# Reading a nanobody interface on an Aquitalea cupin

The target is a cupin domain-containing protein from Aquitalea, and the sequence used here may be just one domain of it. The site combines a patch of beta strands with neighbouring loops, offering a mix of hydrophobic, polar and charged side chains. The binder is a 118-residue nanobody (VHH). All structures and binding effects here are computed, and none comes from an experiment.

Target sequence: MTSITHFSKTVTPVEDRPRADRLLQGNPLRHTWTHYETTDQLLSCGVWACGTGAWRIQFADDKHEFFCVIEGLVRLHDEAGGVVEVGAGEAAVIPAGFVGVFEVVAPVKKYFVVCQMPDRSAA

Starting nanobody: QVQLVETGGGLVQAGGSLRLSCATSGFTSGIPYAGWYRQAPGKERELVASILRETNYYYADSVKGRFTISRDNAKNTISLEMNSLKPDDTAVYYCNIVLISDLGKGNWGQGTQVTVSS

Folding the sequences together gives this model.
Amino acid sequence: MTSITHFSKTVTPVEDRPRADRLLQGNPLRHTWTHYETTDQLLSCGVWACGTGAWRIQFADDKHEFFCVIEGLVRLHDEAGGVVEVGAGEAAVIPAGFVGVFEVVAPVKKYFVVCQMPDRSAA
Amino acid sequence: QVQLVETGGGLVQAGGSLRLSCATSGFTSGIPYAGWYRQAPGKERELVASILRETNYYYADSVKGRFTISRDNAKNTISLEMNSLKPDDTAVYYCNIVLISDLGKGNWGQGTQVTVSS
């Protein structure tokens, strides 16, 4: 039976830090609560928290992330030197293939949805 | 296309000073990121100091107050001034000057060895 997943359920978070070869500022501790994930792992959702810092990101060609900031402030730096800030109550999408920097300006907590969208030209 | 050359390493007594330099080739725009990293034998590479854009400086706790990162836009170089050196600072030091457009294509140089004797 398919049912609704509420994020109030207790989930043990995964703790990590950015990889040293991607780390640009700080050495923040990150927590990921994955509340929902499809069996094929094409969709995962949850809550993420992170202290201040910055690291390089490169999204796979089929990976998209929606997120909504609950508290704190992030900056996303793109290849052209552009900057997008996302603060509490705001949302953004990191699209597939994105290359840039994820910066946590103030300790952040966000809802996230990560989606892998394979090529629609099914062969 | 961007090449990184680290220089300035050497053997120094504890309490001494060294100044590392990192030169780049193939670009003339402002540098959005500059970082110094180090790797001791058997350890992971760690971030030592960095500048993100023009205002966000970072120093690892182990070097704060002793090391100073700076940039020279006229010479297109990034420097790490290291004072009050300790044996624990012994490592190969690497720079990373990443233009946003070159993320994911960045190369590490061969690094420069710093050896601090007691």

Numbering runs straight along each chain, with no antibody scheme. Every swap is in the nanobody, and each round is compared with the parent, meaning the best design up to that point.

## CDR1 and CDR3 on either side of the site

Round 1 puts alanine in place of Tyr33, a CDR1 residue that rests against target Leu24 and hydrogen bonds to its backbone. The modelled interaction gets much weaker, and the starting design stays the parent. Ala33 still touches Leu24, and the binder's Val98 gains contact with target Leu24 and Arg56, but the hydrogen bond is gone. In this setting, a methyl group probably cannot replace both the ring's surface and its hydroxyl.

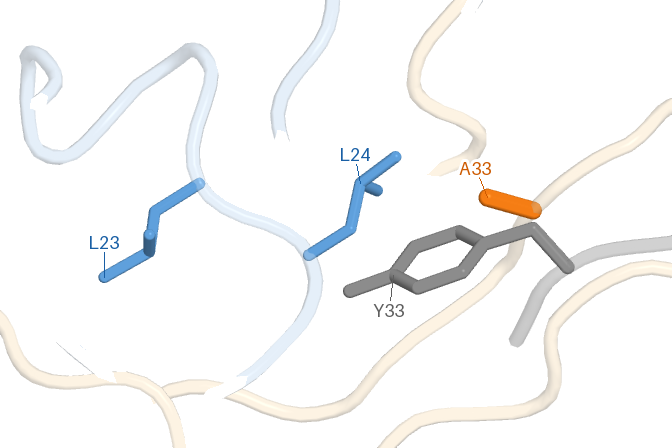
Alanine in place of Tyr33 near target Leu23 and Leu24, with the old side chain gray, the new one orange and target residues blue. Dashes in these pictures mark polar contacts in a single prediction; the text follows the consensus of the predictions, so the two can differ.

Round 2 tries glutamate in place of both Asn96 and Gly104 in CDR3, neither of which has a steady target contact. The pair is expected to hurt badly and is dropped. The model no longer places the nanobody with confidence, so there are no new contacts to read. Added negative charge or lost glycine flexibility could be responsible, but the two swaps cannot be separated.

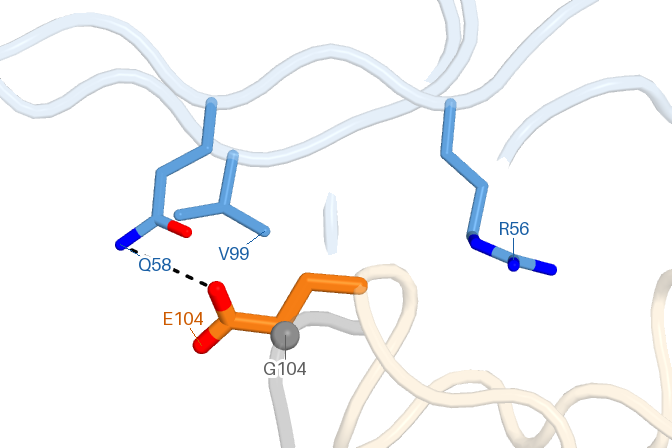
Glutamate in place of Gly104, shown with target Arg56, Gln58 and Val99.

In round 3, CDR3 gets glutamate in place of Ile100 and lysine in place of Ser101. The isoleucine lies against target Glu79, while the serine has no consistent partner. The modelled interaction gets stronger, and this design becomes the parent.

The pose shifts, leaving Glu100 only brushing target Asp78, Glu79 and Gly81, and Lys101 grazing Glu79. Elsewhere, the binder's Val98 settles against target Arg56 and its Leu103 against target Asp78, while its Asp102 comes close to the like charge of Glu79. With such faint contacts from the new side chains, the gain may come from reseating the loop, and neither swap can take the credit alone.

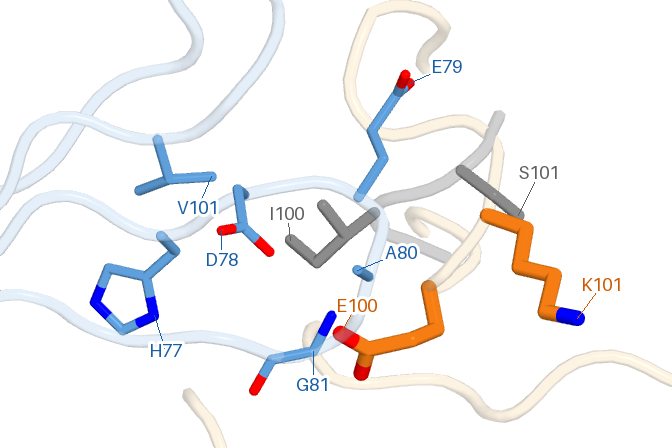
Glutamate in place of Ile100 and lysine in place of Ser101, near target His77, Asp78, Glu79 and Gly81.

## CDR1 around target Leu24

Round 4 puts serine in place of Tyr33, which still covers target Leu24 and bonds to its backbone. Predicted binding falls sharply, so the parent keeps its tyrosine. No reliable pose emerges. Serine has a hydroxyl too, but holds it much closer to the main chain and offers little hydrophobic surface, so it probably does neither of the tyrosine's jobs.

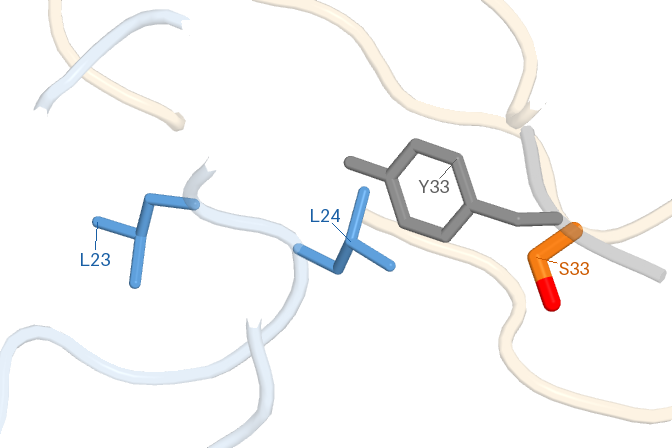
Serine in place of Tyr33, laid onto the earlier design's pose beside target Leu23 and Leu24.

Next door, round 5 tries phenylalanine in place of Pro32, which makes no lasting contact with the target. This is expected to help, and Phe32 is carried forward. The new ring sits against target His77 and Val101 on the strands. Target Gln25 also trades hydrogen bonds, losing one to the binder's Ser50 and gaining one to its Asn56. An aromatic ring suits a histidine and a valine, and the likely benefit is that it covers surface the proline leaves unused.

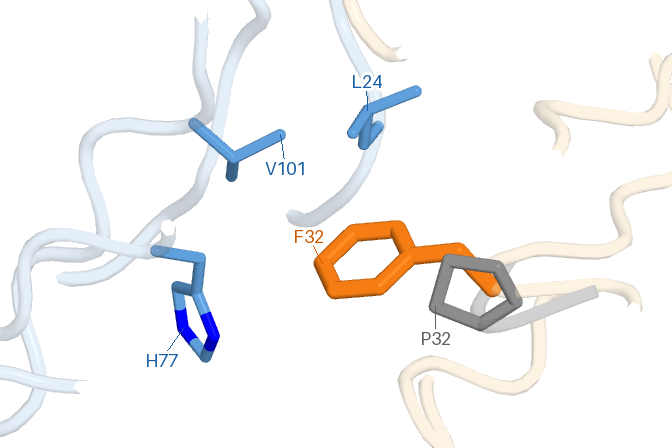
Phenylalanine in place of Pro32, with target Leu24, His77 and Val101.

Round 6 combines threonine in place of Phe32 with lysine in place of Gly106. The phenylalanine leans on target His77 and Val101, and the CDR3 glycine just reaches target Arg56. The modelled interaction gets far weaker, and both swaps are discarded. The nanobody's placement becomes uncertain. Threonine gives up the aromatic surface and lysine brings positive charge toward an arginine, so either or both could be at fault.

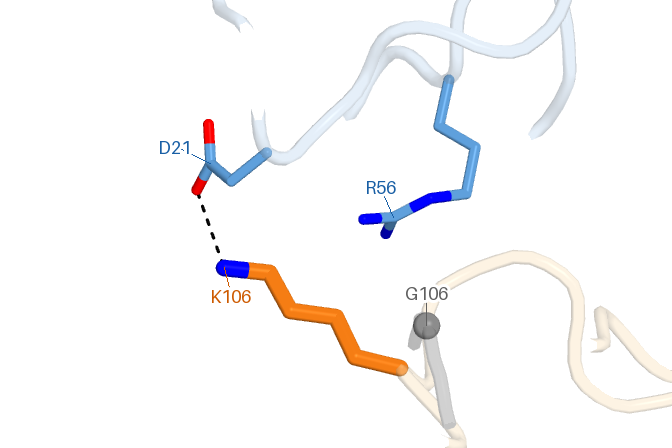
Lysine in place of Gly106, shown with target Asp21 and Arg56.

Round 7 puts alanine in place of Tyr33 again, this time in a parent carrying Phe32, Glu100 and Lys101. The tyrosine has its usual contact and backbone hydrogen bond with target Leu24. Here the modelled interaction gets stronger, and the alanine variant takes over as parent.

Ala33 stays against Leu24, and Phe32 now reaches that leucine as well. The backbone of the binder's Gly104 gains a hydrogen bond to target Glu79, while its Asn56 loses hydrogen bonds to target Gln25 and Glu103. The likeliest reading is that shrinking position 33 lets the neighbouring ring move onto Leu24. With proline at 32, as in rounds 1 and 4, no ring is there to take over. The CDR3 differences from round 1 may also contribute, but either way, a swap's predicted effect depends on the sequence around it.

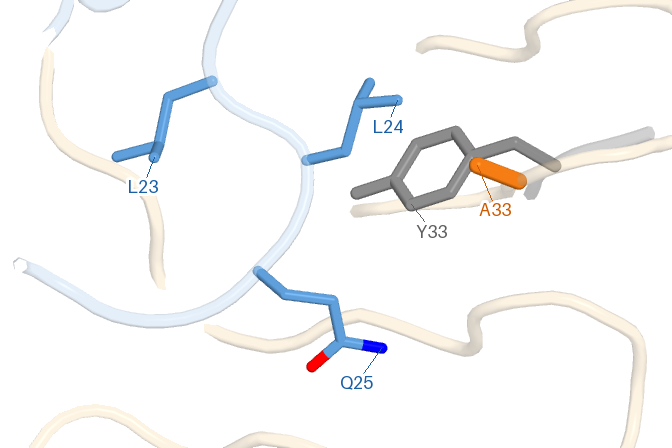
Alanine in place of Tyr33, beside target Leu23, Leu24 and Gln25.

## CDR2 and the CDR3 stretch near target Glu79

Round 8 uses leucine in place of Ile51, a CDR2 residue that only skims target Gln25. Predicted binding is about the same, and the parent stands. Leucine skims Gln25 too, as one might expect of a similar side chain at the margin. The bond from the binder's Gly104 to target Glu79 disappears without an evident cost.

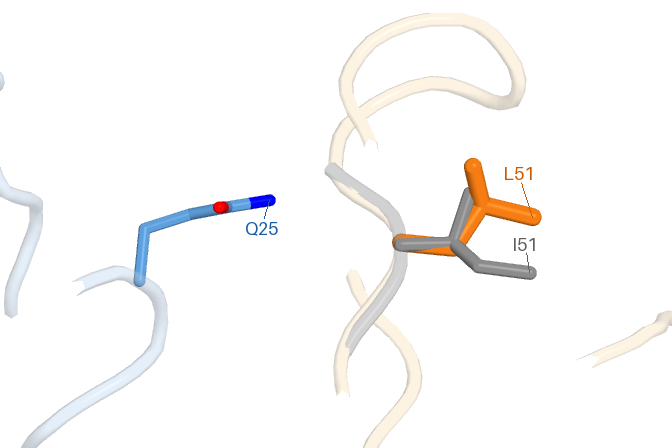
Leucine in place of Ile51, near target Gln25.

In round 9, valine goes in place of Glu100, which lightly touches target Asp78 and Glu79. The modelled interaction holds level, so Glu100 stays. Valine keeps only a faint contact with Glu79. Removing an acid near other acids sounds useful, but this side chain is probably too loosely engaged for its charge to matter.

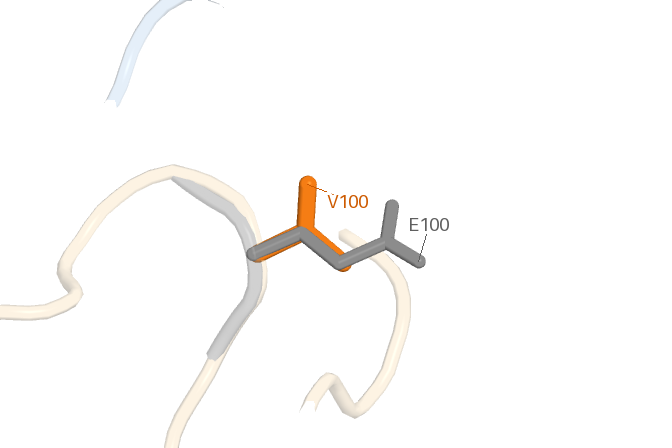
Valine in place of Glu100, with no target residue close enough to draw.

Round 10 tries tyrosine in place of Asp102, whose negative charge sits close to target Glu79. The swap is expected neither to help nor to hurt, and is not kept. The charge pairing is gone, but the tyrosine merely grazes Glu79. Water may already screen the repulsion, leaving little to gain.

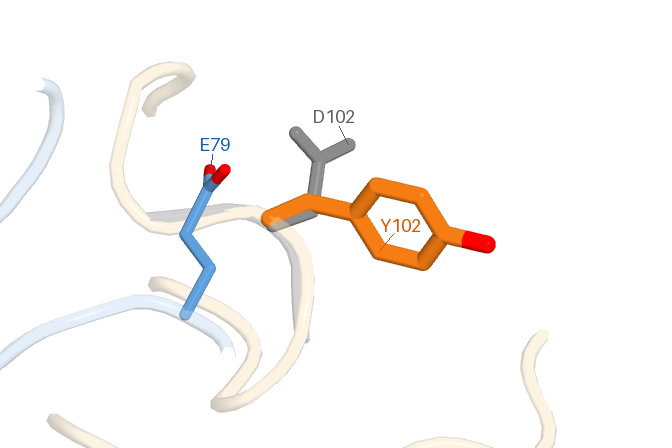
Tyrosine in place of Asp102, next to target Glu79.

Round 11 restores serine in place of Lys101, which has a glancing contact with target Glu79. There is no real change in predicted binding, and the parent keeps lysine. Serine makes the same light contact. So the positive charge appears dispensable in this parent, which argues against a salt bridge as the explanation for round 3.

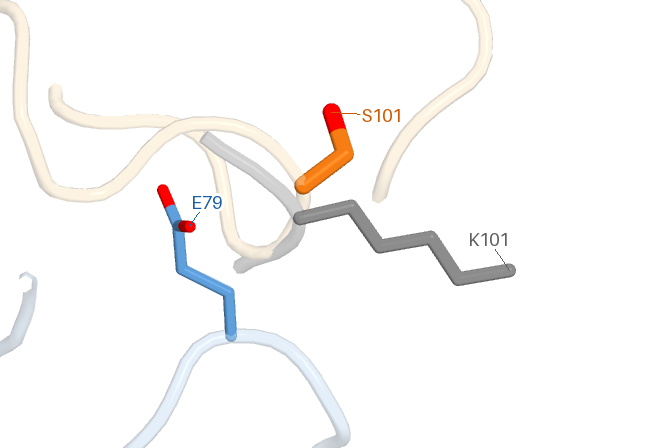
Serine in place of Lys101, next to target Glu79.

Back in CDR2, round 12 puts valine in place of Leu52, which lies against target Gln25 and Glu103. The modelled interaction is essentially unchanged, so Leu52 remains. Valine keeps Gln25 and exchanges Glu103 for target Leu24, which the binder's Leu47 now also touches. In CDR3, Leu103 loses target His77 and Gly104 loses its bond to target Glu79. These gains and losses may roughly cancel.

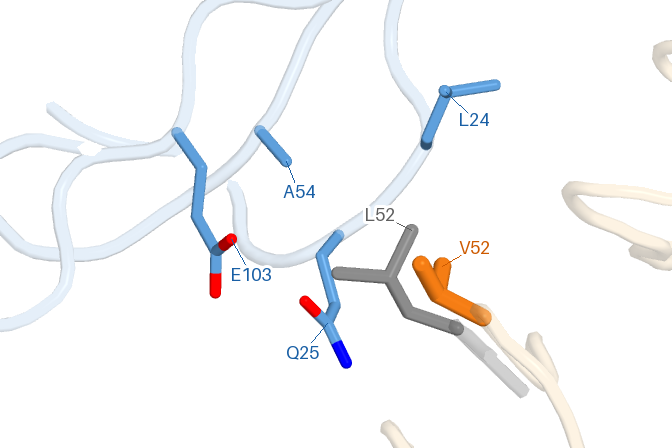
Valine in place of Leu52, among target Leu24, Gln25, Ala54 and Glu103.

## Along the target's Leu24 and Glu79 loops

Round 13 pairs isoleucine in place of Ala33 with valine in place of Glu100. The alanine touches target Leu24, and the glutamate brushes target Asp78 and Glu79. Together they are expected to hurt a great deal, and the parent is retained.

Ile33 contacts target Leu24 and Gln25, and the binder's Leu47 picks up Leu24, but Phe32 loses it. Val100 stays at the fringe of Asp78 and Glu79. Since that valine alone is neutral in round 9, isoleucine is the probable cause. Its branched bulk may crowd the space Phe32 uses, although the contacts alone do not explain so large a drop.

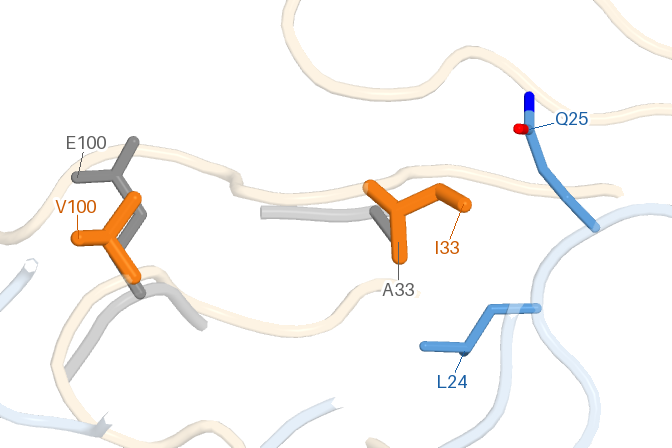
Isoleucine in place of Ala33 and valine in place of Glu100, with target Leu24 and Gln25 drawn.

Round 14 tests asparagine in place of Lys101, again at the edge of target Glu79. Predicted binding hardly moves, and lysine stays. Asparagine touches Glu79 just as lightly. With lysine, serine and asparagine all comparable, this position probably faces mostly solvent.

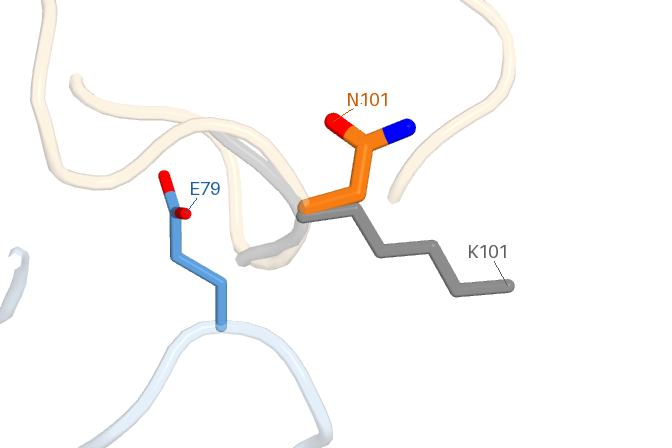
Asparagine in place of Lys101, near target Glu79.

Round 15 puts phenylalanine in place of Tyr58, the CDR2 ring lying over target Gln25 and Gly26. The modelled interaction comes out about even, and the swap is left behind. Phe58 keeps Gly26 but loses Gln25, which regains a hydrogen bond from the binder's Ser50. The hydroxyl seems optional while a flat ring still covers the glycine.

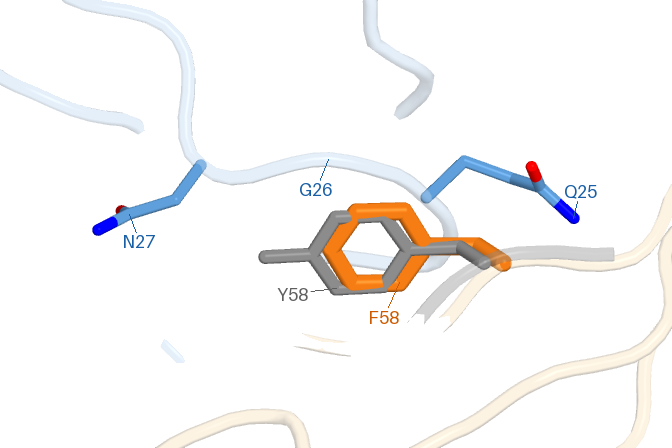
Phenylalanine in place of Tyr58, beside target Gln25, Gly26 and Asn27.

For round 16, asparagine goes in place of Glu100, with its slight reach to target Asp78 and Glu79. No meaningful change is predicted, so the parent carries on. Asparagine only skims Glu79. Acidic, hydrophobic and neutral polar residues all fare alike here, suggesting that the side chain contributes little directly.

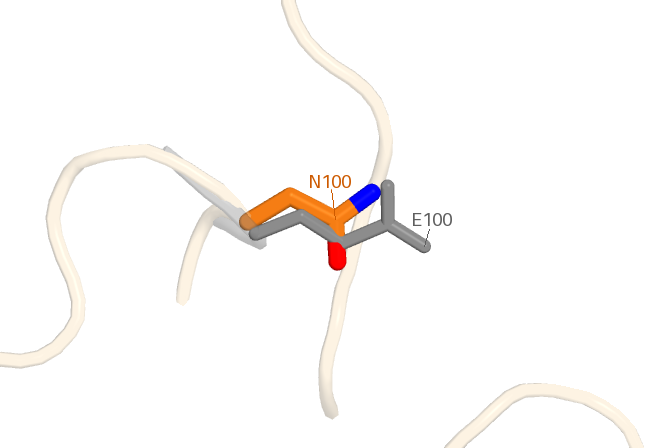
Asparagine in place of Glu100, with no target residue near enough to show.

Round 17 combines leucine in place of Val98 with asparagine in place of Asp102. The valine rests on target Arg56, and the aspartate sits near the like-charged target Glu79. The modelled interaction stays about where it is, and neither swap is adopted. Leu98 keeps Arg56 and reaches target Leu24, which Phe32 no longer touches, while Asn102 grazes Glu79. One hydrophobic contact may simply be replacing another, though the individual effects are not isolated.

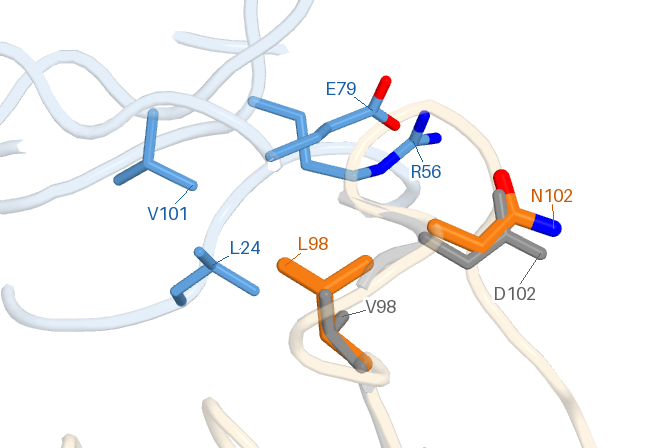
Leucine in place of Val98 and asparagine in place of Asp102, with target Leu24, Arg56, Glu79 and Val101.

## The interface as a whole

The best design overall is the one from round 7, carrying Phe32, Ala33, Glu100 and Lys101. Its modelled interaction is far stronger than the starting design's, and its interface is predicted with confidence.

Final nanobody: QVQLVETGGGLVQAGGSLRLSCATSGFTSGIFAAGWYRQAPGKERELVASILRETNYYYADSVKGRFTISRDNAKNTISLEMNSLKPDDTAVYYCNIVLEKDLGKGNWGQGTQVTVSS

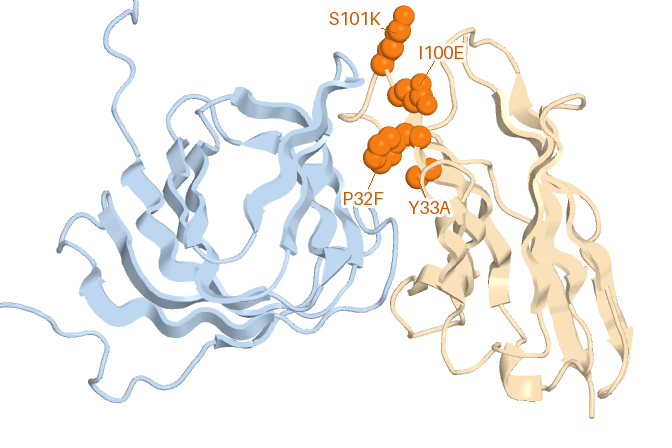
The whole final complex, with the target pale blue, the binder pale orange and the side chains that differ from the start as orange spheres.

The predictions favor hydrophobic cover over target Leu24, His77 and Val101, best supplied here by an aromatic ring at binder position 32 with a small alanine at 33.

The target loop from Leu23 to Gly26 takes hydrogen bonds and close packing. The binder's Tyr37 and Ser50 bond to the backbone of Leu23 and Leu24 respectively, and its Asn56 backbone bonds to Gln25. Binder Leu47, Leu52 and Tyr58 lie along this loop, with valine tolerated at 52 and phenylalanine at 58.

On the CDR3 side, the models place an aliphatic residue at 98 against target Arg56, and the binder's Leu103 across target His77, Asp78, Glu79, Gly100 and Val101. The binder's Gly104 bonds through its backbone to target Arg56 and Glu79, and its framework Trp108 rests on target Asp21. Many of these positions are never varied alone, so their roles are read from the structure. Binder positions 100 to 102 accept varied chemistry, and removing negative charge there brings no predicted gain.

The predictions disfavor shrinking Tyr33 while proline sits at 32, and probably a bulky branched residue at 33 beside Phe32. They also disfavor glutamates at 96 and 104 together, and threonine at 32 with lysine at 106. Above all, they favor choosing positions 32 and 33 as a pair.